# Mutating a nanobody against a DUF4404 family protein

The target, a DUF4404 family protein from an Actinomycetes bacterium: MPDDLEMLLERIRALIDANAEGAGLPRREVEPTLTEGYARALELDAECLRLEHRIDRLTMEIAAGHEVPAGKLSGLLRRLHETEQRGIQLRSLLAPLRELVAKAA

The starting nanobody: QVQLVESGGGLVQAGGSLRLSCVVSGSVSSNDGAGWYRQAPGKQRELVAAIVSSGIIIYVDSVKGRFTISKDNAKKTVYLQMNSLKPEDTADYFCNLFDFITKKNDVWGQGTQVTVSS

The site is a helical surface spanning target residues Glu31 to Asp45 and Arg91 to Arg98. Numbering runs sequentially along each chain, without an antibody scheme. All structures and binding outcomes here are computed, not measured. Each mutant is compared with the template, the best design so far. The first template is the starting nanobody, whose placement on the target is uncertain.

## D32L+K103R

Does D32L+K103R tend to improve or spoil binding?

It is predicted to spoil it. The binder loses a negative charge in CDR1 and keeps a positive one in CDR3. Neither version docks convincingly, so contacts cannot explain the decline.

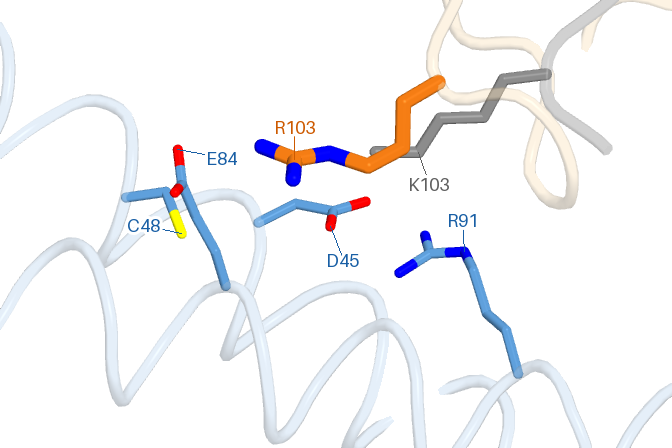
K103R near target Asp45 and Arg91, with the old side chain gray, the new one orange and target residues blue. Throughout, dashed lines are the polar contacts of just the one model drawn; the text follows the consensus of the predictions, so the two can differ.

## D32E+D99E

Is D32E+D99E likely to gain or lose affinity?

Likely neither; predicted affinity holds. Both binder acids grow by one carbon and keep their charge. The placement remains uncertain, and the template stays.

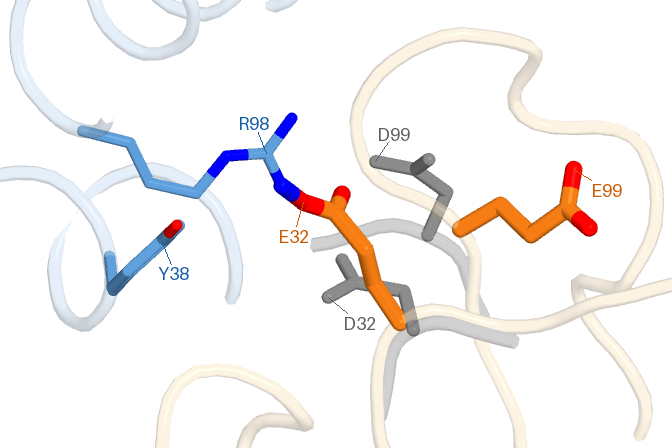
D32E+D99E near target Tyr38 and Arg98, with the old binder laid onto the new pose.

## I58K+F100W

Should I prioritize I58K+F100W?

No, predicted binding falls. The binder gains a charge in CDR2 and a larger ring in CDR3, but there is no reliable pose in which to judge either.

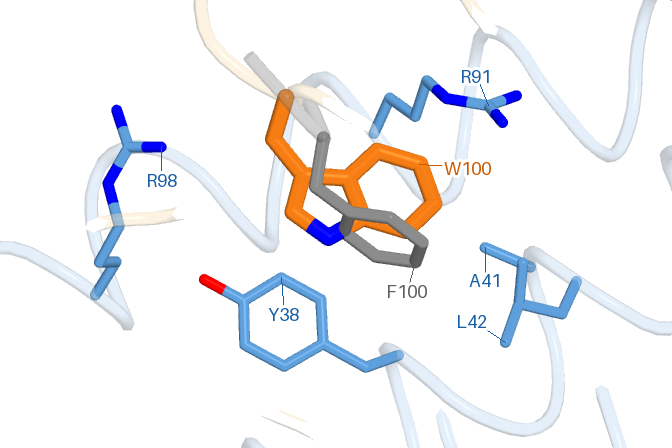
F100W near target Tyr38, Ala41, Leu42 and Arg91.

## I56E+F100W

Would you agree that I56E+F100W beats the template?

No, it is predicted to bind worse. The same tryptophan now accompanies an acid in the binder's CDR2. It may be a shared liability, but neither mutant isolates it or docks convincingly.

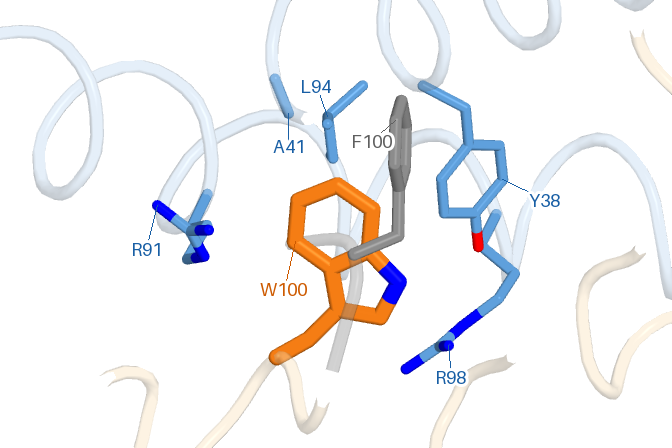
F100W near target Tyr38, Arg91 and Leu94, with the old binder laid onto the new pose.

## I101Y+K103N

Does I101Y+K103N help or harm binding?

It seems to do neither in the prediction. The binder's CDR3 gains a ring and loses a charge without finding a dependable position. The starting nanobody remains the template.

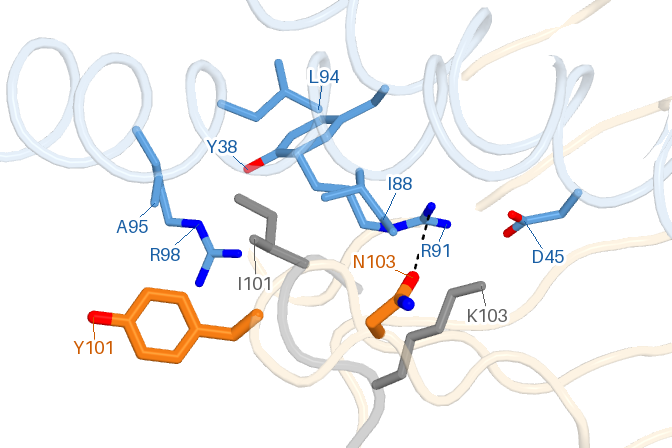
I101Y+K103N near target Tyr38, Asp45, Arg91 and Arg98.

## G33D+S54L

Is affinity likely to rise or fall with G33D+S54L?

It is predicted to rise, and a credible pose appears. Binder Leu54 in CDR2 rests against target Val101 and Ala102, and its backbone hydrogen-bonds to target Arg27. Binder Asp33 in CDR1 only grazes target Arg98. The new hydrophobic contact is a plausible cause, though the two mutations are not separated. Both enter the template.

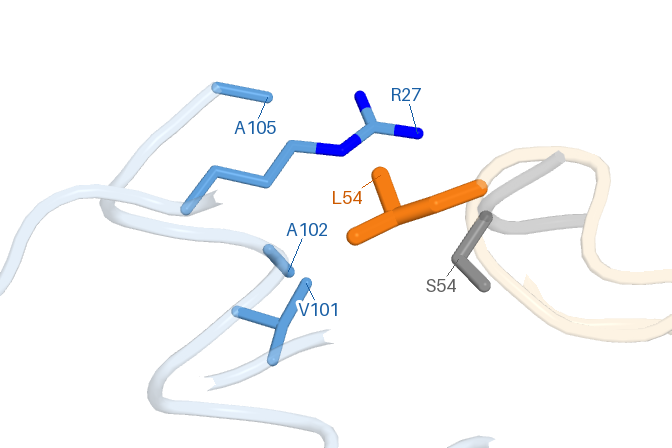
S54L near target Arg27, Val101 and Ala102.

## L54D+I101L

Is L54D+I101L worth making ahead of the template?

No, modelled binding falls. Binder Asp54 gives up the leucine's contacts for a hydrogen bond to target Tyr38. In CDR3, Leu101 still touches target Leu94, Ala95 and Arg98, but loses the isoleucine's contacts with Tyr38 and Arg91. Binder Ser53 gains a hydrogen bond to target Arg98, while binder Asp99 loses its salt bridge there. The new polar bonds apparently do not cover these losses.

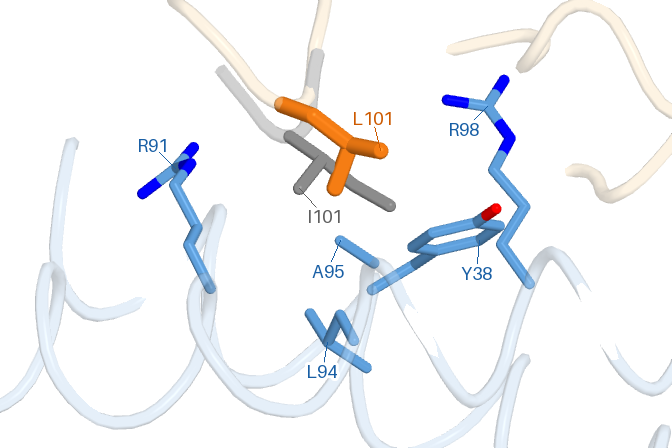
I101L among target Tyr38, Arg91, Leu94, Ala95 and Arg98.

## V52W+F100Q

Is it fair to call V52W+F100Q a better binder?

No, it is computed to bind worse. Binder Trp52 adds target Leu34 to the valine's contact with Tyr38, and binder Asp33 gains a hydrogen bond to Tyr38. However, binder Gln100 loses the phenylalanine's contact with target Ala41, and binder Ile56 leaves Tyr38. A flexible amide may cover this largely nonpolar patch less well than a ring.

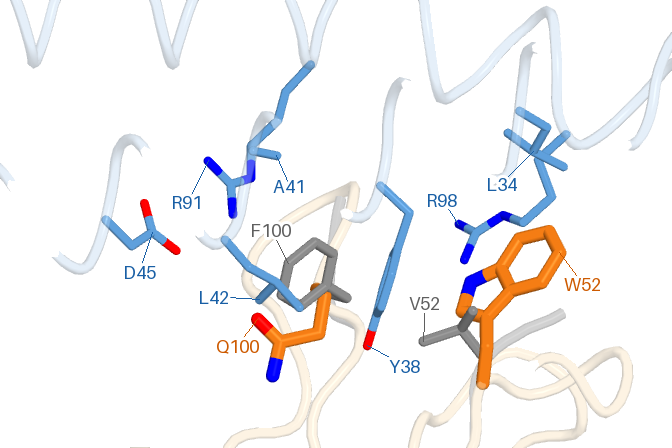
V52W+F100Q near target Leu34, Tyr38, Ala41 and Leu42.

## I56L+D99F

Does I56L+D99F tend to strengthen or weaken binding?

It is predicted to weaken it. Binder Leu56 keeps the isoleucine's contacts with target Glu31, Leu34 and Tyr38, but drops Thr35. Binder Phe99 finds no lasting partner, where aspartate paired with target Arg98. Binder Ile101 also loses target Tyr38 and Arg91, and new contacts elsewhere seem not to compensate.

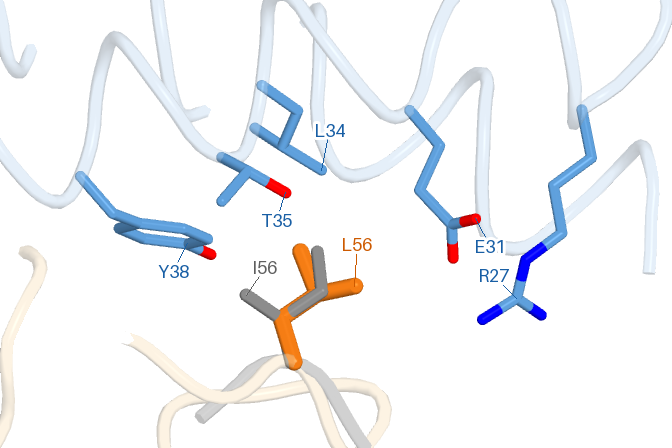
I56L near target Glu31, Leu34, Thr35 and Tyr38.

## D33I+I56K

Should I expect D33I+I56K to gain or lose affinity?

Expect a large loss, with no reliable pose left. Binder Asp33 made only a marginal contact, whereas Ile56 lay against the target helix from Glu31 to Tyr38. A charge in that nonpolar contact is the likelier problem, although this is an inference.

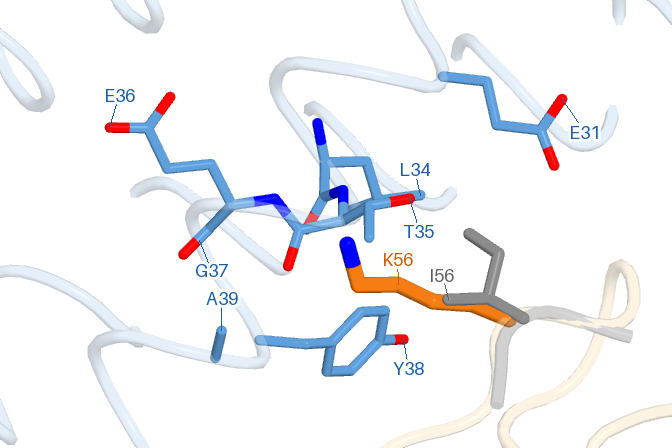
I56K near target Glu31, Leu34, Thr35 and Tyr38, with the mutant laid onto the template's pose.

## L54D+K103R

Does L54D+K103R deserve priority?

No, predicted binding falls. Binder Arg103 behaves like the lysine, forming a salt bridge with target Asp45 while lying close to the like-charged Arg91. Binder Asp54 again trades the leucine's contacts for target Tyr38. The pose shifts, breaking the bridge from binder Asp99 to target Arg98, so suspicion falls mainly on L54D.

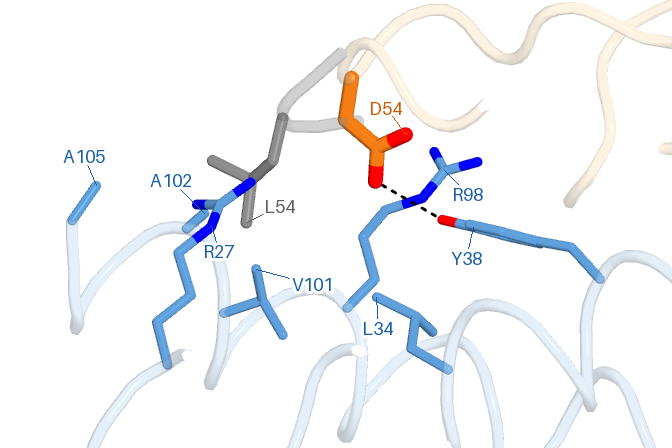
L54D with target Arg27, Tyr38, Val101 and Ala102.

## I56H+I101L

Would you accept the claim that I56H+I101L improves on the template?

No, its modelled binding is worse. Binder His56 gains a hydrogen bond to target Thr35 but loses Glu31 and Leu34. Binder Leu101 keeps most of the isoleucine's contacts, including the backbone hydrogen bond to target Arg91, but no longer nestles against that residue. Reduced packing at either position could be responsible.

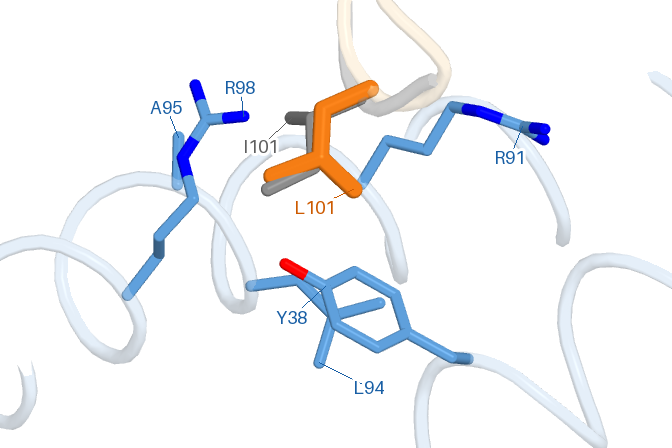
I101L near target Tyr38, Arg91, Leu94 and Arg98.

## S53N+Y59N

Does S53N+Y59N improve or spoil binding?

The prediction is that it spoils it. In the binder's CDR2, Asn53 still touches target Arg98 but loses the serine's hydrogen bond to Tyr38, and Asn59 loses a faint contact with target Leu42. Binder Asp99 and Ile101 also shed interactions, suggesting that the disturbance spreads to CDR3.

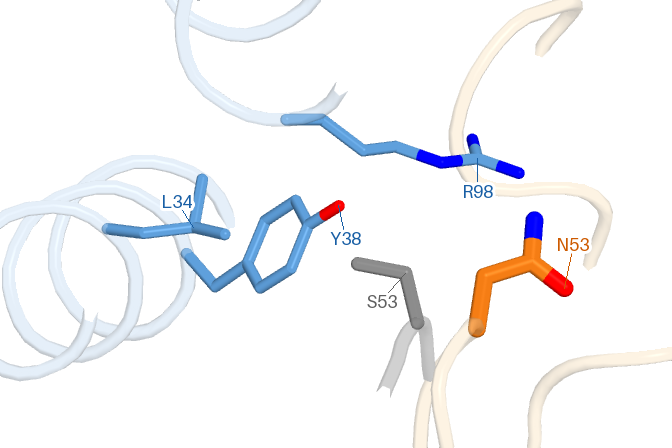
S53N near target Leu34, Tyr38 and Arg98.

## S53H+F100Q

Which way is affinity likely to move with S53H+F100Q?

Sharply down in the prediction, and the docking becomes uncertain. The binder loses both the small serine that bonded to target Tyr38 and the ring covering Tyr38, Ala41 and Leu42. Disturbing two neighbors of that tyrosine together may be too much.

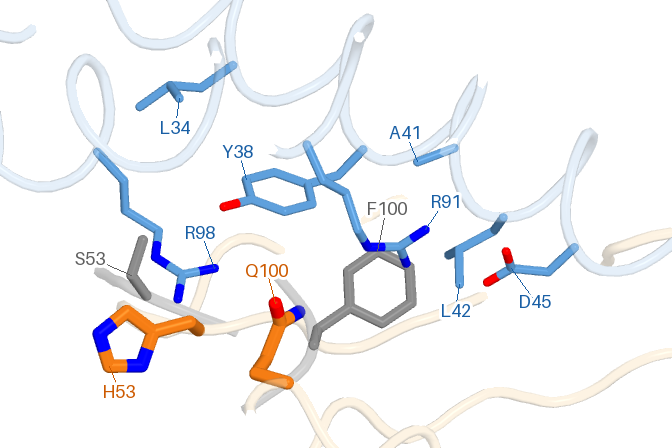
S53H+F100Q near target Tyr38, Ala41, Leu42 and Arg98.

## L54D+F100R

Should L54D+F100R be high on my list?

No, predicted binding falls steeply and no credible pose survives. Two hydrophobic contact residues of the binder become charged. Its Arg100 would also sit near target Arg91, to which the phenylalanine's backbone bonded, so repulsion may add to the lost packing.

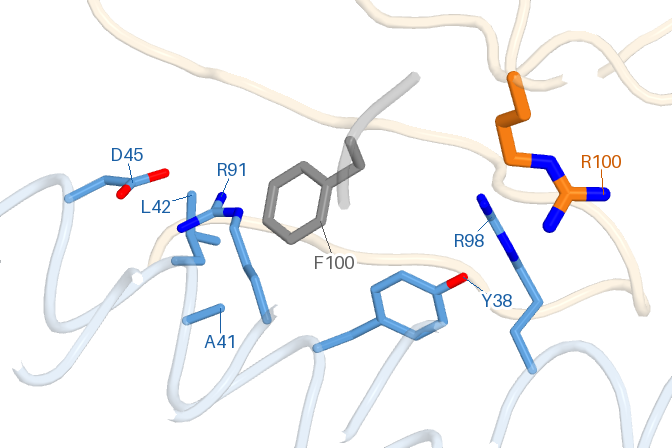
F100R near target Tyr38, Leu42, Asp45 and Arg91, with the mutant laid onto the template's pose.

## N31S+T102Y

Do you agree that N31S+T102Y outperforms the template?

Yes, it is predicted to bind better. Binder position 31 has no lasting contact before or after. In CDR3, Tyr102 brushes target Ala95 and Arg98, where threonine made no regular contact, while binder Asp61 comes near the like-charged target Glu43. These contacts explain little of the gain. Both mutations join the template.

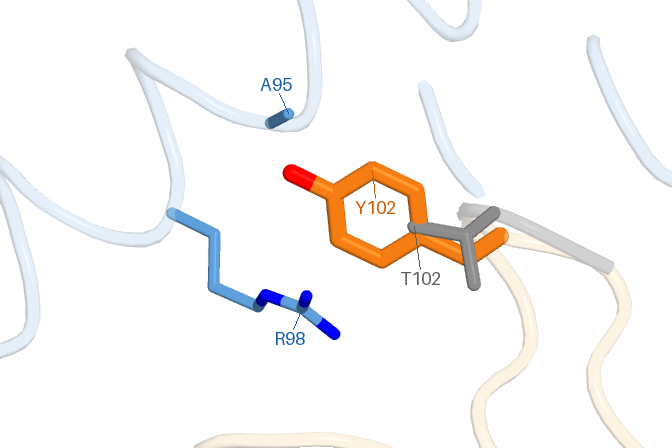
T102Y near target Ala95 and Arg98.

## D33W+F100Y

Does D33W+F100Y tend to help or hurt binding?

It is predicted to help. Binder Tyr100 keeps the phenylalanine's packing on target Tyr38, Ala41, Leu42 and Arg91. The backbone bond to Arg91 goes, but hydrogen bonds form to target Asp45 and the backbone of Ala41 and Leu42, as an added hydroxyl would allow. Binder Trp33 only skims target Leu42. The pose shifts, shedding some contacts but letting binder Asp32 hydrogen-bond to target Tyr38 and form a salt bridge with Arg98. Either mutation could drive this, and both are carried forward.

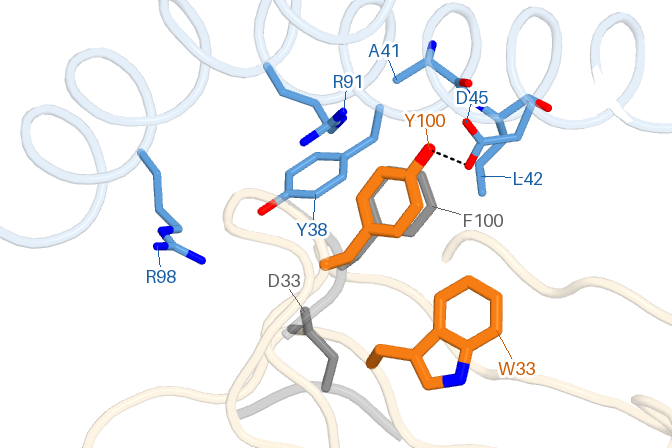
D33W+F100Y near target Tyr38, Ala41, Leu42, Asp45 and Arg98.

## I101L+Y102R

Is I101L+Y102R likely to gain or lose affinity?

It is predicted to lose a great deal, along with any dependable pose. Binder Ile101 touched target Tyr38, Leu94, Ala95 and Arg98, and Tyr102 rested on Ala95. Leucine branches differently, and the new arginine would bring positive charge near target Arg91 and Arg98. Either could unseat the loop.

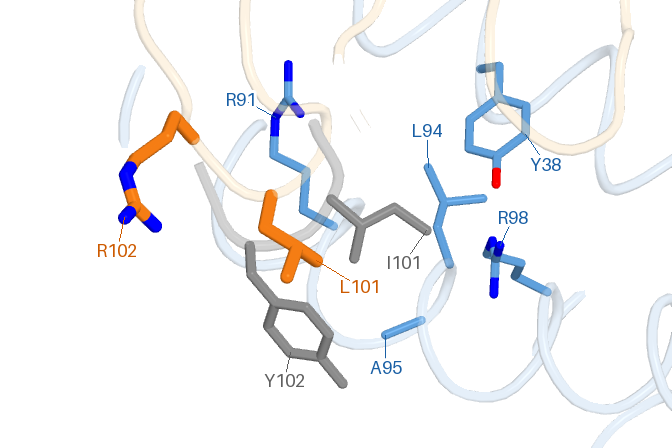
I101L+Y102R near target Arg91, Leu94, Ala95 and Arg98.

## The final design and what this target wants

The best design carries N31S+G33W+S54L+F100Y+T102Y: QVQLVESGGGLVQAGGSLRLSCVVSGSVSSSDWAGWYRQAPGKQRELVAAIVSLGIIIYVDSVKGRFTISKDNAKKTVYLQMNSLKPEDTADYFCNLFDYIYKKNDVWGQGTQVTVSS

Its predicted binding is far better than the start's, and the modelled interface is moderately confident.

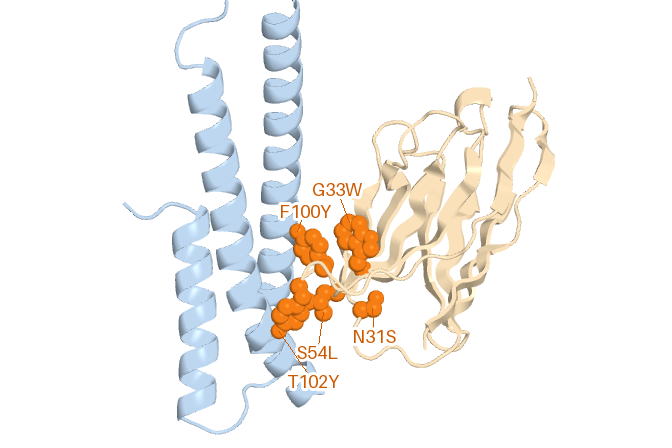
The final complex, with the target pale blue, the binder pale orange and side chains that differ from the start as orange spheres.

The predictions favor surrounding target Tyr38 with CDR2 and CDR3. In the binder's CDR2, that means a small Ser53 and aliphatic Val52, Leu54, Ile56 and Ile58, which together cover the target helix from Glu31 to Leu42. In its CDR3, they favor Tyr100, combining ring packing with hydrogen bonds, Ile101 between target Tyr38 and Leu94, and Tyr102 against target Ala95. Charges are complementary: binder Asp32 and Asp99 pair with target Arg98, and binder Lys103 with target Asp45.

The predictions disfavor charges at binder positions 54, 56 and 100, larger residues at 53, glutamine or tryptophan at 100, and leucine at 101. Every mutant changes two positions, so these preferences are inferred from pairs. Across them, a new hydrogen bond tends not to pay when it comes at the cost of hydrophobic packing.